Nanobody mutations against a DUF1801 domain-containing protein

The target is a DUF1801 domain-containing protein from Alphaproteobacteria.

Target sequence: MVDNVENFRARIDPQSLDTVDALRALIERSHSGLTERIKWNAPSFAVGDEDRITLGVERSGGVRVVFHRGAKPRSSEGFSFQDSAGIARWLAPDRGIVIFRNREDVEERAEAFLDLCTRWLAATS

Starting nanobody, numbered sequentially like the target: QVKLEESGGGSVQTGGSLRLTCAASGRGFSRYIIGWFRQAPGKEREFVSGITSNGGSTGYADSVKGRFTISRDNAKNTVDLQMNSLKPEDTAIYYCAAAEDGRMIDFADDIAYWGQGTQVTVSS

Predicted starting complex, target first:
């Protein structure tokens, strides 16, 4: 059962854990007042009660980061957001995905990722 | 690869109950997050309920909380949705959905496999 972040961390392989923890650290630095919880067996970061960034471990061992505006149905009409560094793949104006292969990949793109998280959380607060 | 088949749909009166079953064929069902979506005529498909691969966590749309209960039996490769206190607005085609672990079952774009759907009709 995965009901908290420590249980999640205990269940994944060491390489994925290393990558996840590096990403969690950057996300935590990007915005004050984040709440981390488990959503659908993976760490999710919320502002208030609204989830905004959710992680997932890929079968390949990489880690997926999803930028989103929660589960509620909502129109993307009038919402826009610019991923200046272009590091995410955007499936909708308010849903983007970045996949990191391992911790080295996180470190190589850390500055751009931190900036993306900061801007995303500011835009969706 | 997983194939999903829904059963248990039908017609009931307001206040009635139905139990939907999503049966899976193929290996790997126990690794998937399973959920139910529904689609009323002229509306977009909307999330109803979901359950994690190990059954440890469940989620519900606000409109069904307290009335619907999701459960799974990985030995039988089934997920059930018990629907109580049904209302006319619950009338829809109900779809079983499967997402890979680490995906968001409550987001339709993350769904890897869909069932064919089963009709639920709730009359006044």
């Amino acid at each position: 059962m995965v009901d908290n972040v420590e249980n999640f961390r205990a269940r994944i392989d060491p390489q994925s854990l290393d990558t996840v923890d590096a990403l969690r650290a950057l996300i935590e630095r990007s915005h004050s007042g984040l709440t981390e919880r488990i959503k659908w067996n993976a760490p999710s970061f919320a502002v208030g009660d609204e989830d905004r960034i959710t992680l997932g471990v890929e079968r390949s061992g990489g880690v997926r980061v999803v930028f989103h505006r929660g589960a509620k149905p909502r129109s993307s009409e009038g919402f826009s957001f610019q991923d200046s560094a272009g590091i995410a793949r955007w499936l909708a104006p308010d849903r983007g995905i970045v996949i990191f292969r391992n911790r080295e990949d996180v470190e190589e793109r850390a500055e751009a990722f931190l900036d993306l998280c900061t801007r995303w959380l500011a835009a969706t607060s | 690869q997983v194939k999903l088949e829904e059963s248990g749909g039908g017609s009931v009166q307001t206040g009635g109950s139905l139990r939907l079953t999503c049966a899976a064929s193929g290996r790997g069902f126990s690794r998937y997050i399973i959920g139910w979506f529904r689609q009323a005529p002229g509306k977009e498909r909307e999330f109803v309920s979901g359950i994690t691969s190990n059954g440890g966590s469940t989620g519900y749309a606000d409109s069904v909380k307290g009335r619907f209960t999701i459960s799974r039996d990985n030995a039988k490769n089934t997920v059930d949705l018990q629907m109580n206190s049904l209302k006319p607005e619950d009338t829809a085609i109900y779809y079983c959905a499967a997402a890979e672990d680490g995906r968001m079952i409550d987001f339709a774009d993350d769904i890897a496999y869909w069932g064919q759907g089963t009709q639920v009709t709730v009359s006044s």

All structures and effects here are computed predictions, assessed at the binding interface, and none has been measured.

The first variant combines G56R and G59A in CDR2, and is predicted to be damaging compared with the starting design, our baseline. These glycines only graze the target's M1 and W40, respectively, and the variant cannot be placed reliably. Added bulk or lost backbone flexibility could be responsible.

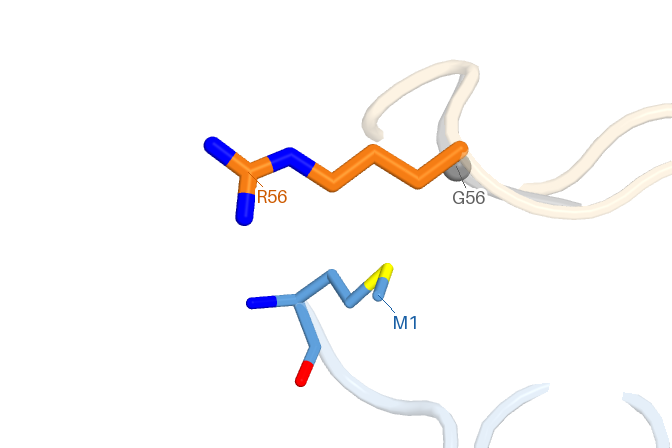
G56R near target M1, with the old side chain gray, the new one orange and target residues blue. Dashes in these pictures mark polar contacts in a single prediction; the text counts only contacts that most of the models share.

With F107I in CDR3, predicted binding is reduced. The phenylalanine lies against R95 on a target strand, while the isoleucine version has no dependable binding position. A flat aromatic ring probably suits the arginine better than a branched aliphatic group does.

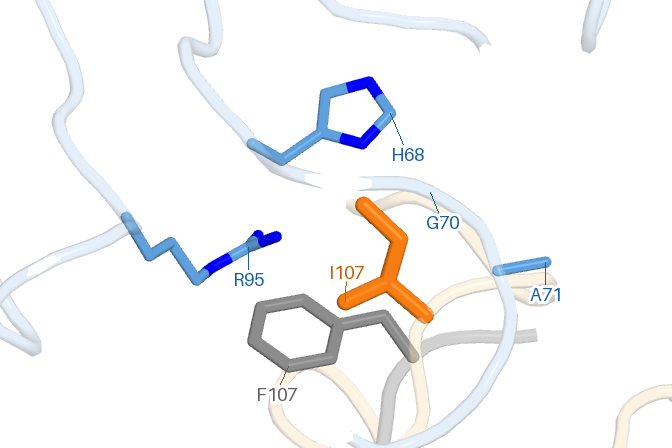
F107I with target H68, G70, A71 and R95.

G59L in CDR2 together with I105L in CDR3 is predicted to be very harmful. Both original residues border the target's loop residue W40, G59 lightly and I105 closely. The new complex is uncertain. Leucine keeps position 105 hydrophobic, so shape or crowding may be the issue, at either site.

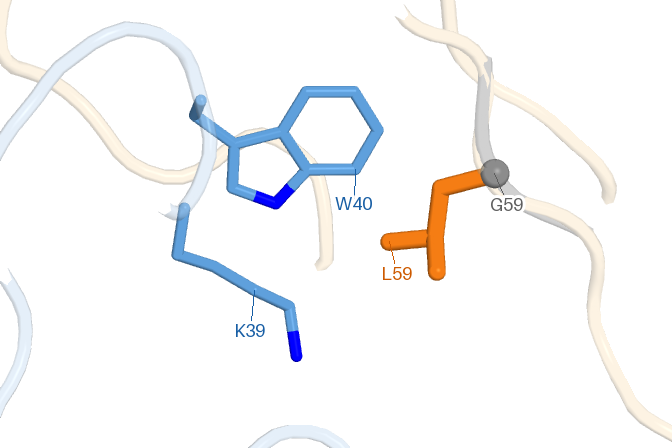
G59L by target K39 and W40, superimposed on the baseline's pose.

Pairing R103Y with M104Q in CDR3 makes predicted affinity fall sharply. R103 forms a salt bridge with target E58 and lies along target R64, while M104 nestles against the target's T54, V66 and H68. No convincing arrangement emerges for the variant. Removing a charge and making a hydrophobic contact polar could both contribute.

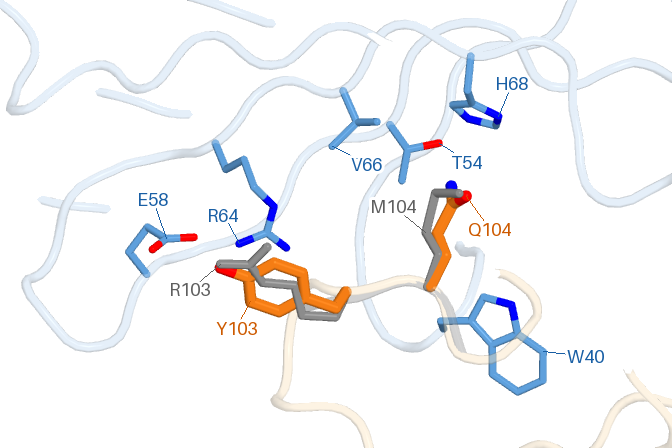
R103Y and M104Q among target W40, T54, E58, R64, V66 and H68, superimposed on the baseline's pose.

D106E in CDR3 is predicted to be advantageous. Like the aspartate, the glutamate hydrogen-bonds to target W40 and rests against W40 and A71, but it adds a salt bridge to target K39, plausibly through its extra reach. Elsewhere, binder D109 gains a salt bridge with target R95, and binder G102 loses its backbone hydrogen bond to target R64. This becomes the baseline.

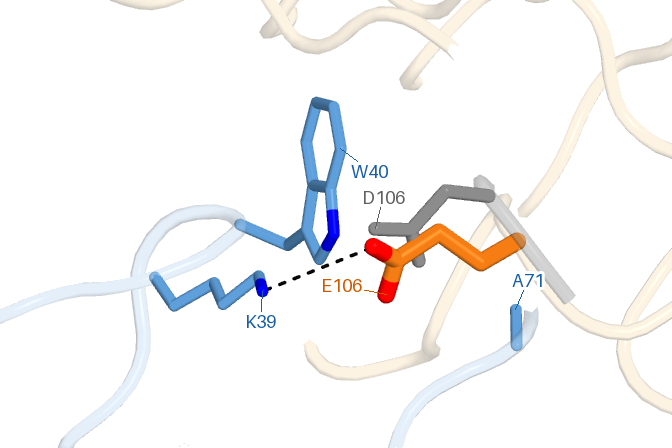
D106E with target K39, W40 and A71.

I105F in CDR3 is inferior by the score. Both side chains sit against target W40, and binder G102 even gains a backbone hydrogen bond with that residue. The contacts don't explain the loss, though isoleucine may simply fit better.

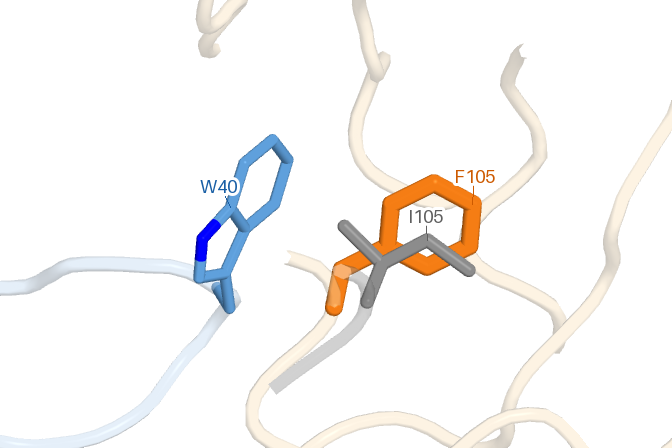
I105F beside target W40.

For N54I in CDR2 plus F107E in CDR3, predicted binding is greatly reduced. Binder N54 only brushes the target's M1 and V2, whereas F107 in this baseline covers target H68, G70, A71 and R95. The variant's placement is unreliable. Glutamate could in principle pair with R95, but would give up the ring's broad surface; N54I may also share the blame.

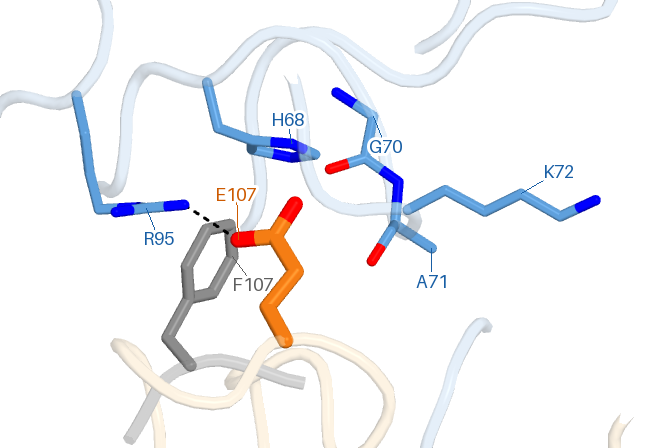
F107E with target H68, G70, A71, K72 and R95.

R31W in CDR1 with G102R in CDR3 is predicted to be severely damaging. Binder R31 sits near the like-charged target R59, and G102 skims the target's L55, G56 and V57. The variant finds no clear binding mode. Any relief of repulsion at position 31 may be outweighed by introducing two bulky side chains, one where there was none.

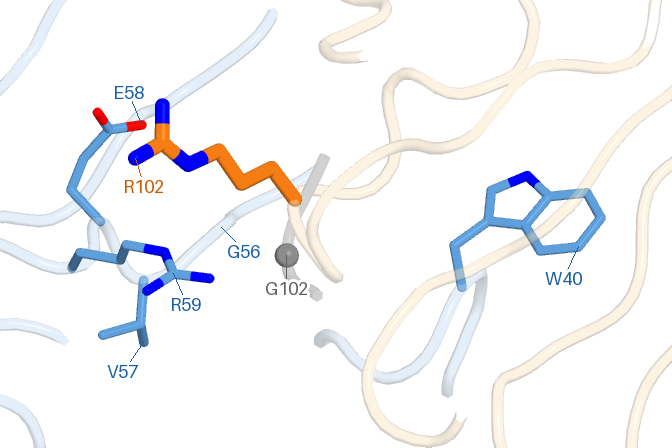
G102R by target W40, G56, V57, E58 and R59, superimposed on the baseline's pose.

Predicted affinity falls steeply with T58V in CDR2 and D109N in CDR3. Binder T58 has only marginal contact with target W40, while D109 makes the salt bridge to target R95. The resulting complex is poorly defined. Neutralizing the aspartate is the more obvious suspect, though this pair doesn't isolate it.

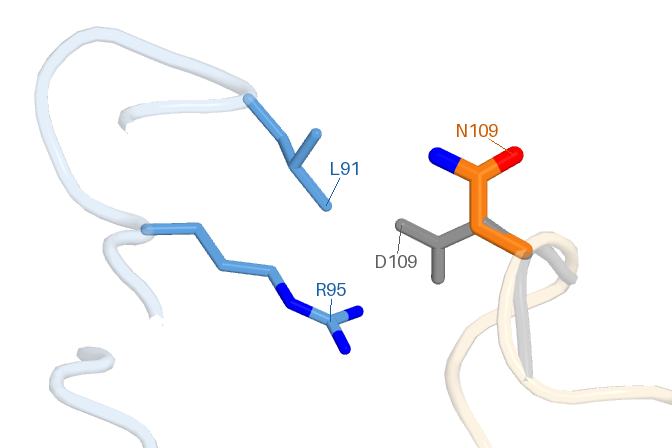
D109N near target L91 and R95, superimposed on the baseline's pose.

T52S in CDR2 with R103K in CDR3 is predicted to be very helpful. The serine keeps threonine's contact with target W40 but drops the one with N41. The lysine still lies along the like-charged target R64, without arginine's salt bridge to E58. Binder E106 also loses its bridge to target K39, and F107 its contact with target A71.

The gains are elsewhere: the binder's framework F47 meets target A71, binder G56 makes a backbone-to-backbone hydrogen bond with target D3, and binder S57 hydrogen-bonds to the backbone of target I38. Smaller side chains may let CDR2 settle closer, though neither mutation can be credited alone. Evidently the two lost salt bridges are dispensable in this model. Both mutations join the baseline.

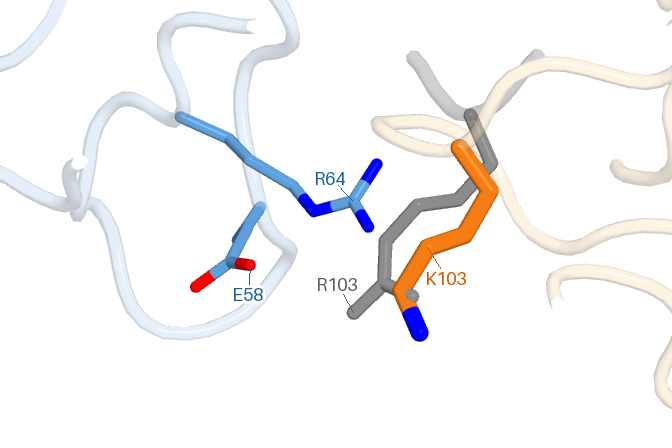
R103K with target E58 and R64.

With I34M in CDR1 and E100D in CDR3, predicted binding is improved. Position 34 has no consistent target contact before or after, and position 100 goes from none to a faint one with target R59. Around them, binder I33 now leans on target N41, the backbone of binder S53 hydrogen-bonds to N41, and binder N54 hydrogen-bonds to target D3. Binder S57 loses contact with target W40, and D101 loses a hydrogen bond to N41. The benefit looks indirect, perhaps through loop positioning, and both mutations carry forward.

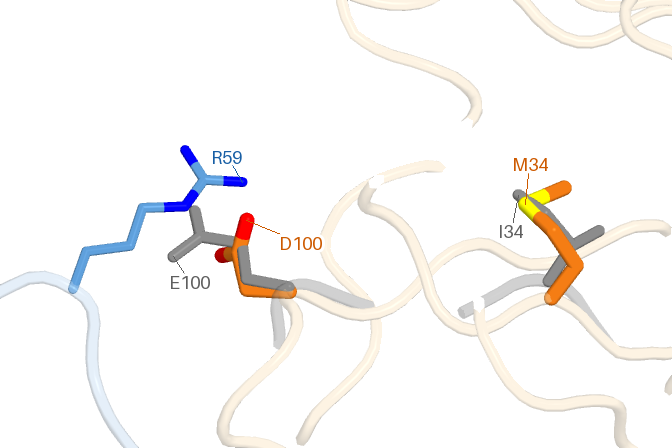
E100D and I34M, with target R59.

The combination of I33N in CDR1 and F107H in CDR3 is far inferior by the score. I33 rests against target W40 and N41, and F107 against target H68, G70 and R95. The variant has no trustworthy docking position. Both replacements are more polar, which probably weakens these snug contacts even though histidine keeps a ring.

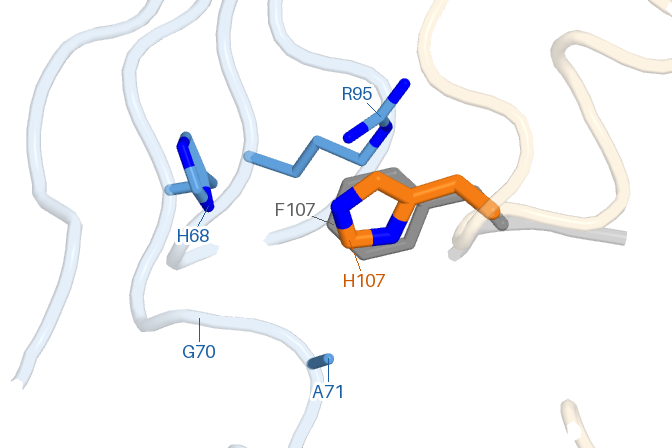
F107H with target H68, G70, A71 and R95.

G102S in CDR3 is predicted to be harmful. The glycine lightly touches the target's G56, V57 and R64, while the serine presses against target E58. Binder M104 gains contact with target W40, but I33 loses its contact with target N41 and N54 its hydrogen bond to target D3. Even a small side chain here seems to shift the other loops.

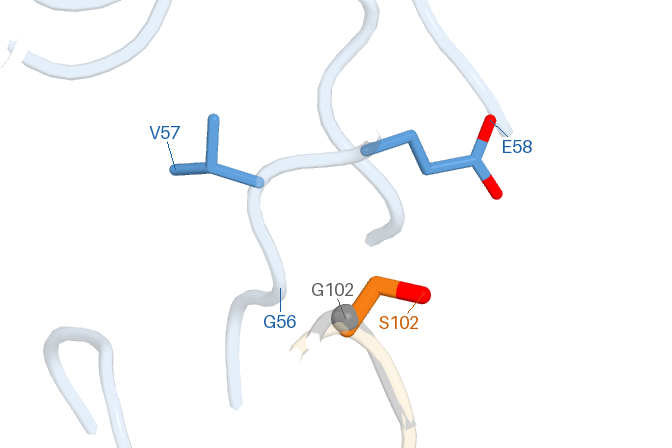
G102S with target G56, V57 and E58.

Under E106Y in CDR3, predicted affinity falls a long way. Tyrosine retains the hydrogen bond to target W40 and the contacts with W40 and A71, and binder M104 gains contact with W40. However, binder S52 loses contact with W40, F107 loses target G70, and D101 loses its backbone hydrogen bond to target N41. The ring may displace its neighbors, and the missing negative charge may matter too.

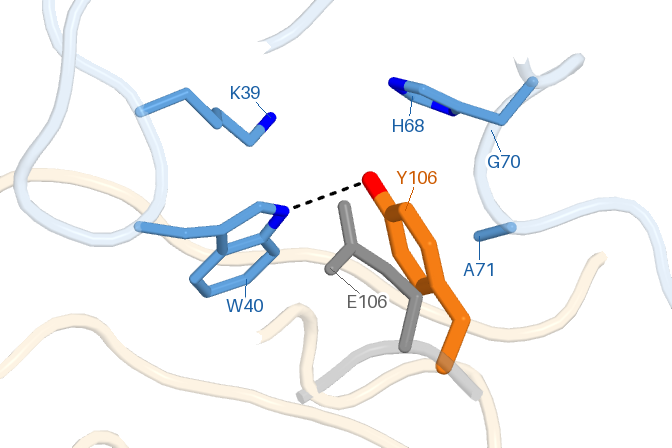
E106Y among target K39, W40, H68, G70 and A71.

S52N in CDR2 alongside E106K in CDR3 is predicted to be highly damaging. Both original residues touch target W40, with E106 also hydrogen-bonding to it and contacting A71. The variant's binding geometry is unresolved. Asparagine may crowd the tryptophan, and lysine would bring positive charge near target K39, but their effects can't be separated.

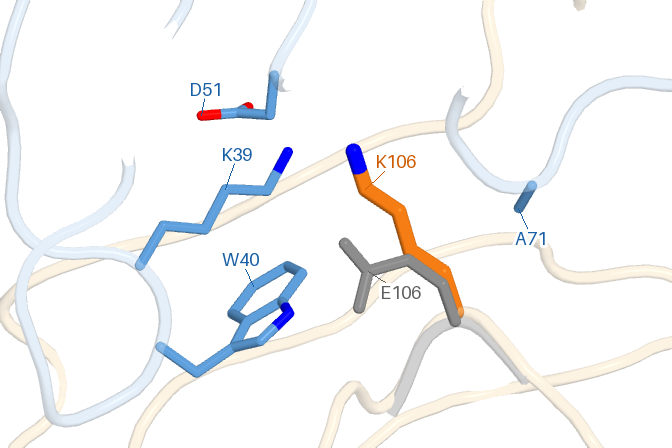
E106K by target K39, W40, D51 and A71, superimposed on the baseline's pose.

The best design overall carries I34M, T52S, E100D, R103K and D106E. It is far superior to the start by the score, and its interface is confidently predicted.

Final sequence: QVKLEESGGGSVQTGGSLRLTCAASGRGFSRYIMGWFRQAPGKEREFVSGISSNGGSTGYADSVKGRFTISRDNAKNTVDLQMNSLKPEDTAIYYCAAADDGKMIEFADDIAYWGQGTQVTVSS

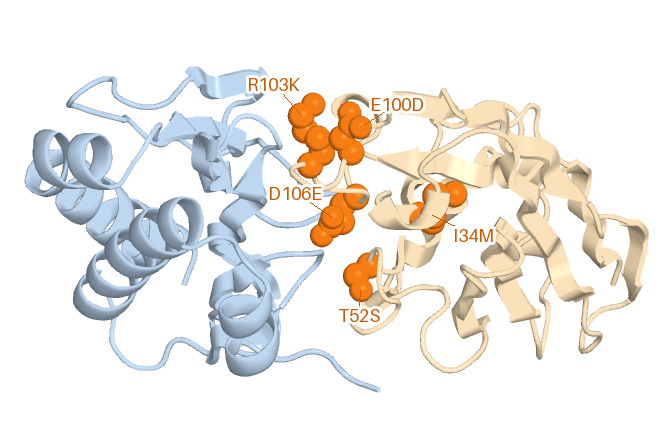
The final complex, with the target pale blue, the binder pale orange and side chains that differ from the start as orange spheres.

The predictions favor a binder that surrounds target W40 with hydrophobic I33, F47 and I105, a small residue at 52, and a hydrogen-bonding glutamate at 106. Isoleucine does better than phenylalanine at 105, and glutamate better than aspartate or tyrosine at 106. Beside this cluster, the favored design has methionine at 104 against target T54, V66 and H68, phenylalanine at 107 against target H68, G70 and R95, and an acidic 109 paired with R95. Binder K103 lies along target R64, and framework D62 forms a salt bridge with target K72. CDR2 adds hydrogen bonds to target D3, I38 and N41.

The predictions disfavor replacing G102 or F107, or putting a bulky ring at 105 or 106. On the weaker evidence of paired mutations, also avoid enlarging binder G56 or G59, making 33 or 104 polar, neutralizing 109, or making 106 positive. Overall, conservative changes that preserve the fit around target W40 fare best in these models, even when they cost a salt bridge.